User: The target is the PIN domain nuclease of an Actinomycetes toxin-antitoxin system.

Target sequence: MSASPGTARLLLDTHVLLWWAQDSDELADDLKERIDTELEVYVSAATMWELSIKAAAGKIDLPDDLAEWAEQSGLRALPIDMTHAVLAGMLPMIHRDPFDRMLVAQALAEKLTLVTRDRFIQKYDVPILEA

Starting binder: DDDDDDDDDDDDERYEIDKRFLIVMFRRIIKLLKRVLDDDDEDDDEKEEQIERILYWIKQALKYLKRFLRRYLQ

In silico complex, binder last:
Amino acid sequence: MSASPGTARLLLDTHVLLWWAQDSDELADDLKERIDTELEVYVSAATMWELSIKAAAGKIDLPDDLAEWAEQSGLRALPIDMTHAVLAGMLPMIHRDPFDRMLVAQALAEKLTLVTRDRFIQKYDVPILEA
Amino acid sequence: DDDDDDDDDDDDERYEIDKRFLIVMFRRIIKLLKRVLDDDDEDDDEKEEQIERILYWIKQALKYLKRFLRRYLQ
């Protein structure tokens, strides 16, 4: 389902968060503007978990505390709960990455629009804003 | 601030990363403030709460700027 711009509560996937935080040319300017100005932009605990693995391995340089930086940027933390976990486990096996499956489950459960470029995620019946 | 003697790609890369994170933080906070100030439909109490939240984020962004200046210009 194509997302309607301007009315969505956004959930950023992990790549989109990094691209936005680094002002990467990977994101179109209108998407950067949308993320900059939307009041409800969420970042999942799943994304924090995935990025923390990379930071511990020395592969990513981030502010002192990634979760703190996200909050201080006015982004909203989205914790993982039991409903999210069950939904992620029950998703059709279109995508195998557990972090991405969690994002899809959370977007469905919390009625968020998932901002992503991942073509396998786009095959789920979840609102998408294409990055 | 003019004496950058790092021939080392790591220092340049770290500076650029830290600078981008800082800029994006301020960019979003400024745009959120503009949105609140331009919203004619909110009552005074709701607008005050939004402004107080944004002032908190400005304070946090200034802490990041202070750390950035300490690391790269002090």

Model: All structures and binding outcomes here come from computation, not from experiments.

User: Would M25Y be expected to raise or lower binding?

Model: Lower it sharply, most likely. Met25, in the binder's first helix, rests against the target's Trp69, Gln72 and Ser73. With tyrosine there is no reliable pose, perhaps because a rigid ring cannot fit where flexible methionine does.

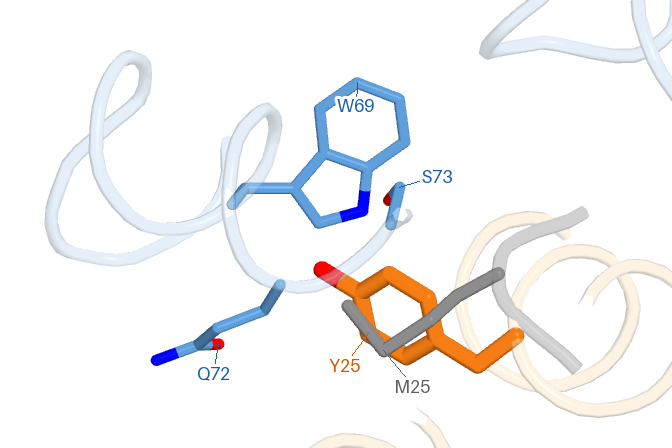
M25Y overlaid on the earlier pose near Trp69, Gln72 and Ser73, with the old side chain gray, the new orange and target residues blue. Only one of the repeated predictions is pictured each time, with dashes for its possible hydrogen bonds; the text goes by what most predictions agree on, which may be fewer bonds.

User: R28M: good idea or bad idea?

Model: Bad idea; predicted binding collapses. The binder's Arg28 lies against the target's Trp20, Asp36 and Leu75 and hydrogen-bonds to the backbone of Ile35, Asp36, Glu38, Ser73 and Gly74. Methionine's side chain cannot donate those bonds, which may explain why no clear complex forms.

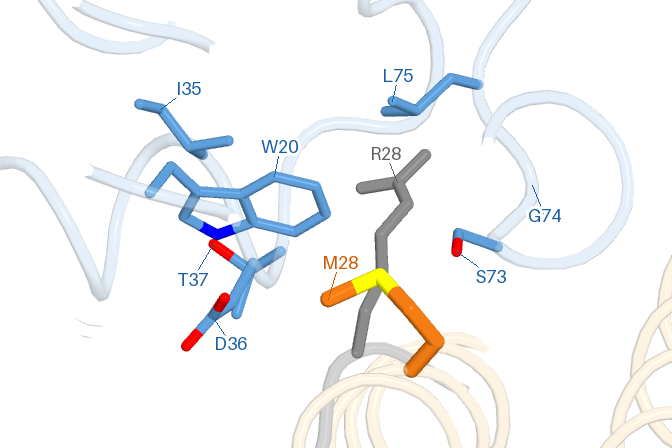
R28M overlaid on the earlier pose near Trp20, Asp36 and Gly74.

User: Is binding enhanced by F21R, V24N and R35V together?

Model: No, it is predicted to be greatly diminished, with no dependable pose. In the first helix, Phe21 touches the target's Ala21, Gln22, Pro63 and Trp69, Val24 meets its Trp20, Ala21 and Asp23, and Arg35 bonds to its Thr37 backbone. Polar replacements may suit the largely nonpolar patch poorly, but no substitution can be singled out.

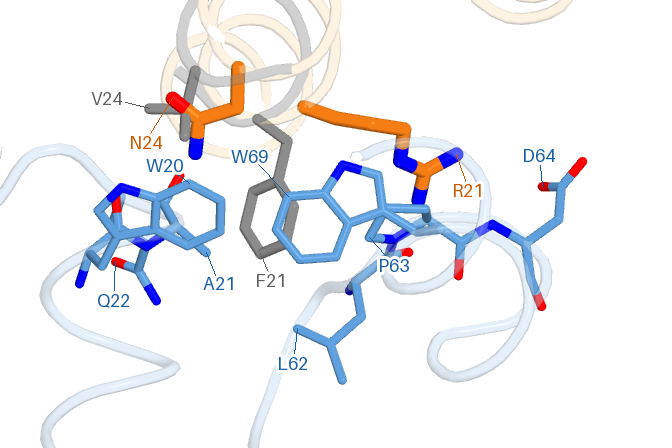
F21R and V24N overlaid on the earlier pose near Trp20, Ala21 and Trp69.

User: Would a candidate with R14I, R28Y and L32R outcompete the starting design?

Model: No, it would plausibly lose badly, and its placement is uncertain. Arg14 only grazes the target's Leu62, but the candidate also gives up Arg28's hydrogen bonds and puts a charge where Leu32 meets the target's Thr37 and Leu39. Either could matter.

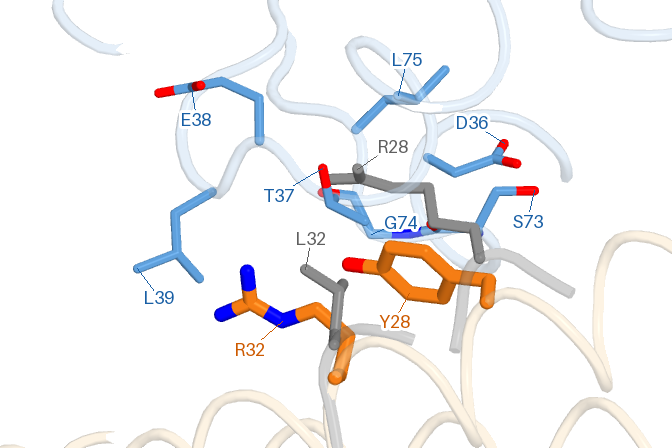
R28Y and L32R overlaid on the earlier pose near Asp36, Thr37 and Leu39.

User: Should I29L raise or lower binding?

Model: Raise it, most likely. In the first helix, Ile29 only brushes the target's Gln72, whereas leucine settles against Ser73. Branching farther from the backbone may give a better fit. This becomes the best design so far.

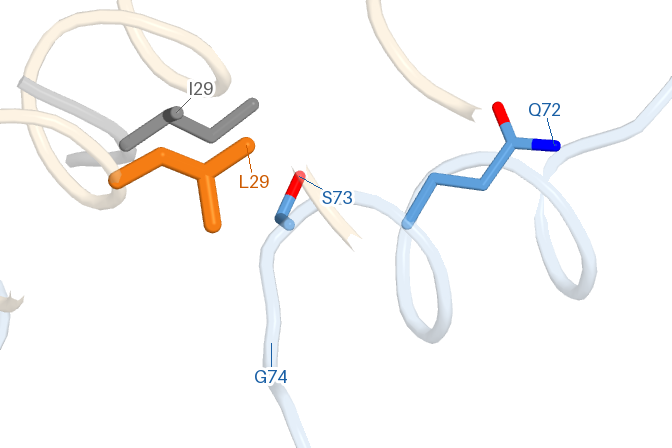
I29L beside the target's Gln72 and Ser73.

User: Is R14L a good idea or a bad one?

Model: Neither, really; predicted binding holds steady. In the current model, Arg14 forms a salt bridge with the target's Asp64, while leucine leans on Asp61 instead. The bridge seems dispensable, but the substitution is not kept.

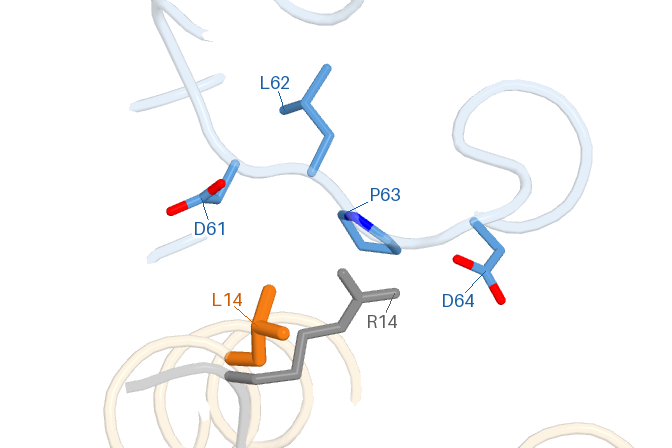
R14L beside the target's Asp61 and Asp64.

User: Does I17H enhance binding?

Model: No, modelled binding falls steeply. Ile17, in the first helix, sits against the target's Asp61, and histidine leaves the complex without a settled pose. That lone contact hardly explains so large a loss.

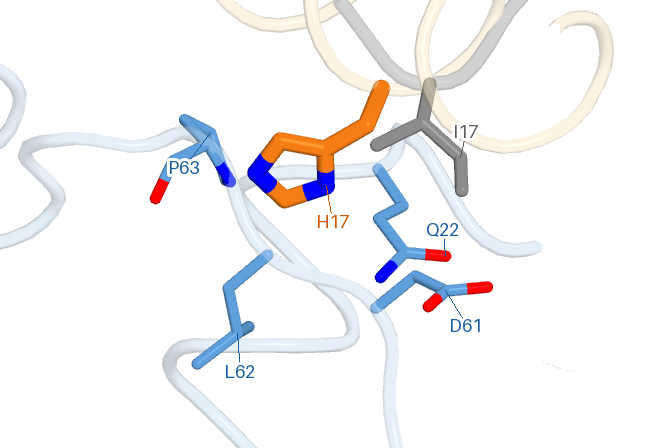
I17H overlaid on the earlier pose near Asp61 and Leu62.

User: Would D18E, F21W and R28H together outcompete the best design so far?

Model: No, the candidate would plausibly lose by a wide margin. Glu18 gains a bond to the target's Asp64 backbone, but brings like charges together. Trp21 stays against the target's Trp69 while losing Gln22 and Leu66. His28 keeps only the Asp36 bond from arginine's backbone network, and the binder's Arg27 loses its salt bridge to Asp23. The thinner network is a likely contributor, though not isolated here.

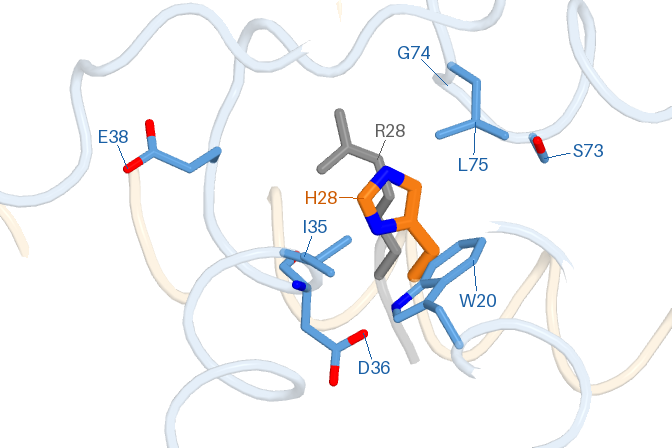
R28H beside the target's Trp20, Asp36 and Gly74.

User: Would Y64R be expected to raise or lower binding?

Model: Raise it, most likely. Tyr64, in the second helix, rests on the target's Trp69. Arginine preserves that contact, adds a salt bridge to Glu68, and hydrogen-bonds to Gln72 and the Asp64 backbone. A long, positive side chain seems to suit this acidic edge. Y64R joins I29L in the best design so far.

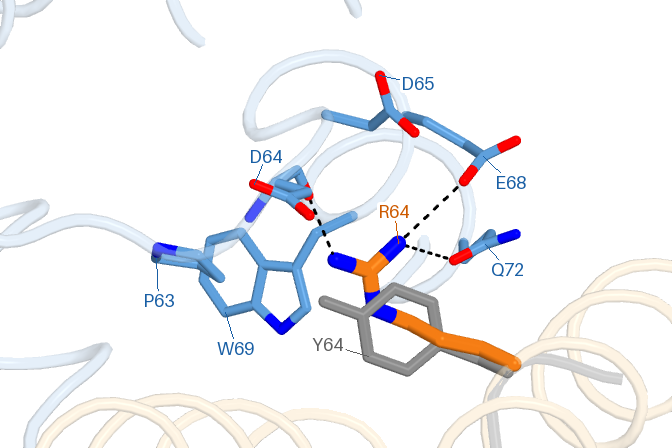
Y64R beside the target's Asp64, Glu68, Trp69 and Gln72.

User: R27I, K31V and L32W: good idea or bad idea?

Model: Bad idea; predicted affinity plunges, with no trustworthy pose. In the first helix, Arg27 forms salt bridges with the target's Asp23 and Asp36, and Lys31 with its Glu33 and Asp36. The candidate removes both charges and adds bulk beside the target's Thr37 and Leu39, so the causes cannot be separated.

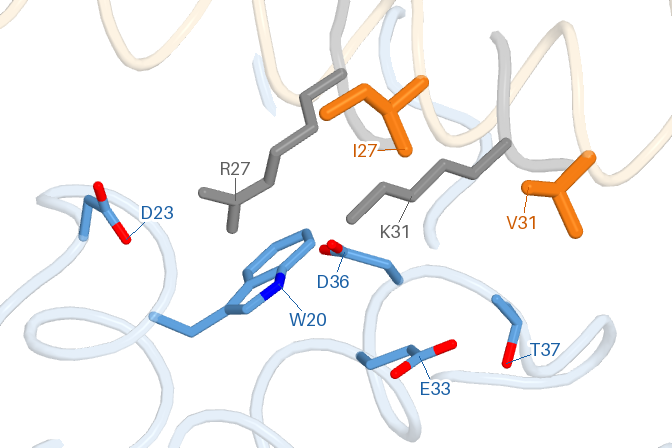
R27I and K31V near the target's Asp23, Glu33 and Asp36.

User: Is binding enhanced by R20L, L29V and R35E?

Model: No, it is computed to be much weaker, and the binder finds no definite position. Originally, Arg20 touches the target's Gln22, Leu29 its Ser73, and Arg35 its Thr37 and Leu39. Glutamate might be repelled by this acidic surface, and valine might fall short, but neither is tested alone.

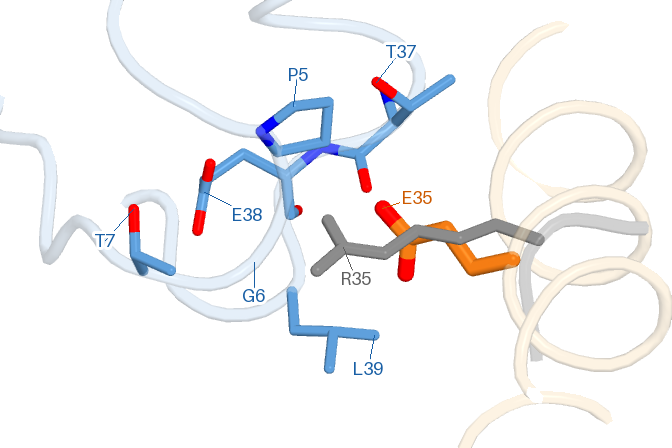
R35E overlaid on the earlier pose near Thr37, Glu38 and Leu39.

User: Would R35F outcompete the best design so far?

Model: Plausibly not; they look evenly matched. Phenylalanine trades the Thr37 backbone bond and Leu39 contact for packing against the target's Pro5 and Thr37. Positive charge appears optional here, though Arg35 stays.

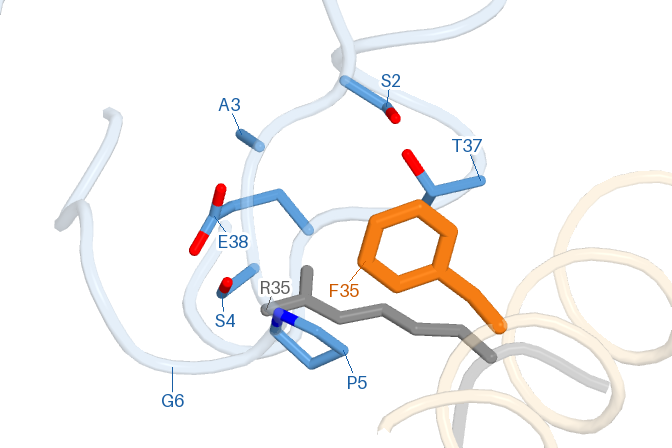
R35F beside the target's Pro5 and Thr37.

User: Should R28I raise or lower binding?

Model: Lower it drastically, most likely, with no convincing pose. Isoleucine is hydrophobic enough for the target's Trp20 and Leu75, but lacks arginine's reach and hydrogen-bond donors. As with methionine, nonpolar contact seems insufficient.

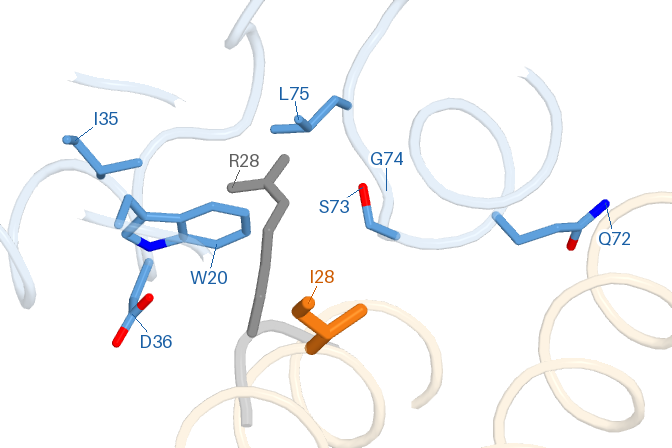
R28I near the target's Trp20, Asp36 and Leu75.

User: And L29F, good idea or bad?

Model: Bad idea; predicted binding drops. Phenylalanine still touches the target's Ser73, but the binder's Arg28 loses contact with Val41 and Leu75, and its Arg64 loses the Asp64 backbone bond. The larger ring may nudge the binder out of position.

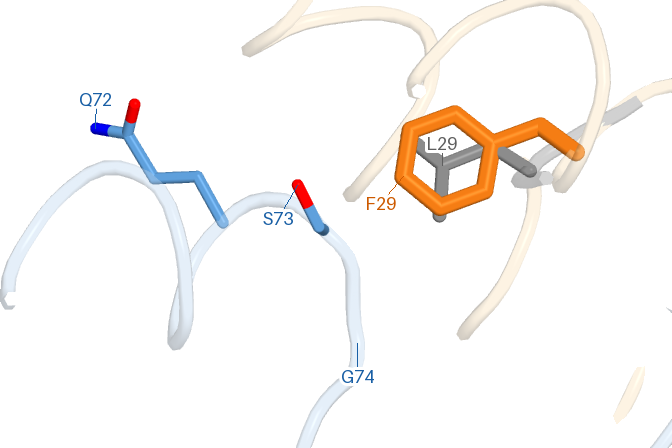
L29F beside the target's Gln72 and Ser73.

User: Does R67S enhance binding?

Model: No, it is predicted to be essentially unaltered. Arg67, in the second helix, pairs with the target's Glu68, while serine makes no lasting contact. The binder's Trp57 and Gln60 gain contact with Gln72, perhaps compensating. The substitution is not kept.

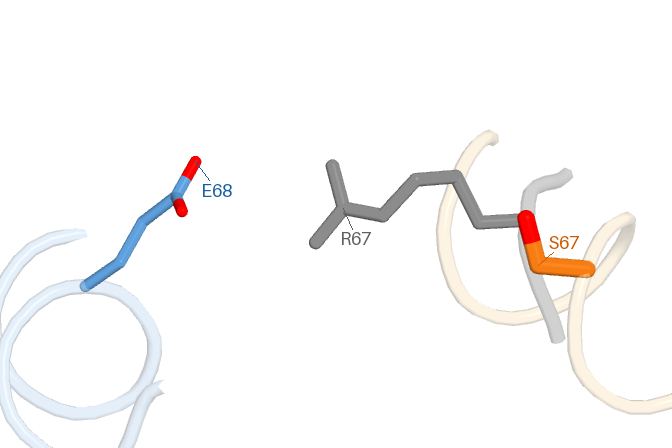
R67S near the target's Glu68.

User: Would V24W outcompete the best design so far?

Model: No, it would plausibly lose heavily. The binder's Val24 nestles against the target's Trp20 and Ala21. Tryptophan yields no reliable pose, suggesting there is room only for a small side chain.

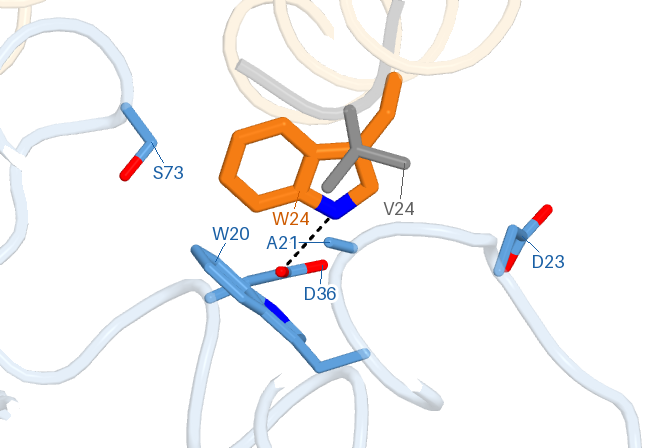
V24W near the target's Trp20 and Ala21.

User: Would R28S be expected to raise or lower binding?

Model: Lower it greatly, most likely, leaving the pose unresolved. Serine can hydrogen-bond, but is probably too short to span the target's backbone from Ile35 to Gly74 as arginine does.

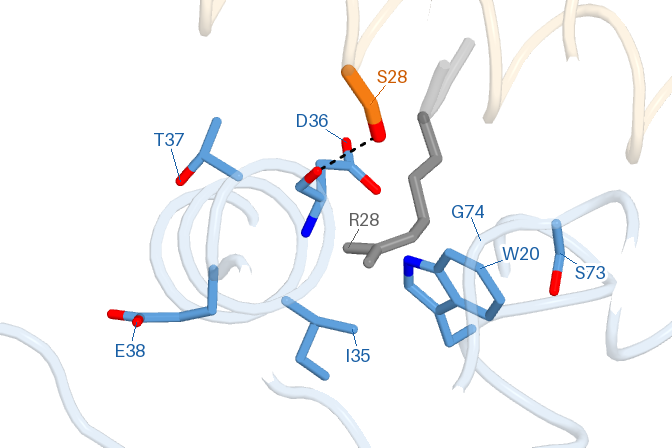
R28S near the target's Ile35, Asp36 and Gly74.

User: R14Q, E42F and Q50L: good idea or bad idea?

Model: Good idea; predicted affinity rises. Gln14 swaps the salt bridge with the target's Asp64 for a bond to its Leu62 backbone. Glu42, in the binder's loop, has no steady contact, and Gln50, in the second helix, only skims the target's Leu39. Phe42 and Leu50 both press against that leucine. Covering it may help, though the credit cannot be divided. All three are kept.

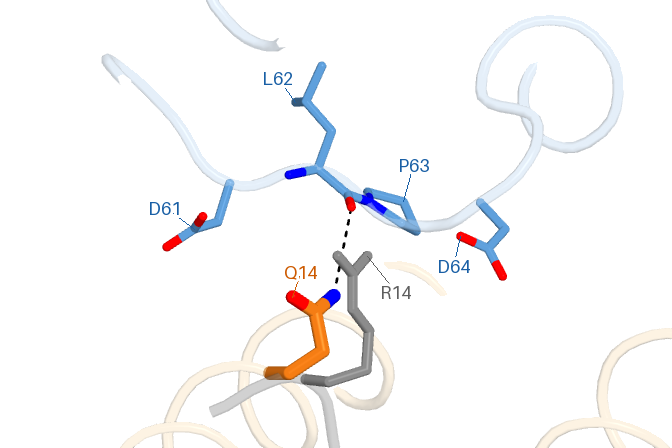
R14Q beside the target's Leu62 and Asp64.

User: Which design is best overall, and what does this target want?

Model: The best carries R14Q, I29L, E42F, Q50L and Y64R, and is predicted to bind far better than the start.

Final binder: DDDDDDDDDDDDEQYEIDKRFLIVMFRRLIKLLKRVLDDDDFDDDEKEELIERILYWIKQALKRLKRFLRRYLQ

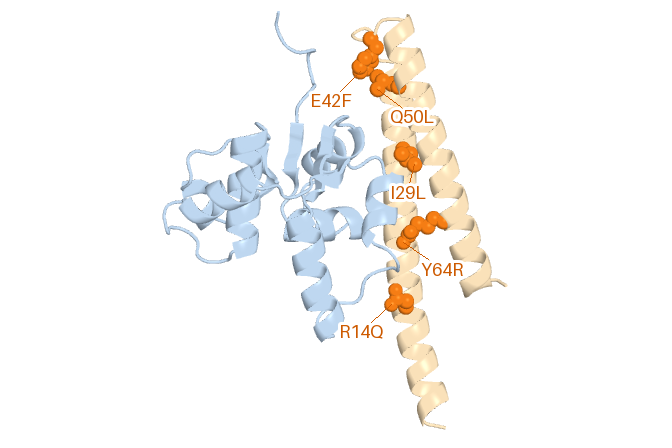
The final complex, with the target pale blue, the binder pale orange and substituted side chains as orange spheres.

The predictions favor a first helix anchored by Arg28, which links target backbone groups around Asp36 and Gly74. Every candidate replacing it fares far worse. Nearby, they favor nonpolar side chains of the right size: Ile17, small Val24, flexible Met25 and Leu29. Phe21 and Leu32 also look worth keeping, as do Arg27 and Lys31 facing the target's Asp23, Glu33 and Asp36, though these change only in combinations.

Toward the edges, the predictions favor Arg64 by the target's Glu68 and, tentatively, hydrophobic residues at binder positions 42 and 50 over its Leu39. Binder positions 14, 35 and 67 tolerate losing their charge. The changes to avoid are replacing Arg28 and introducing rings at 17, 24, 25 or 29.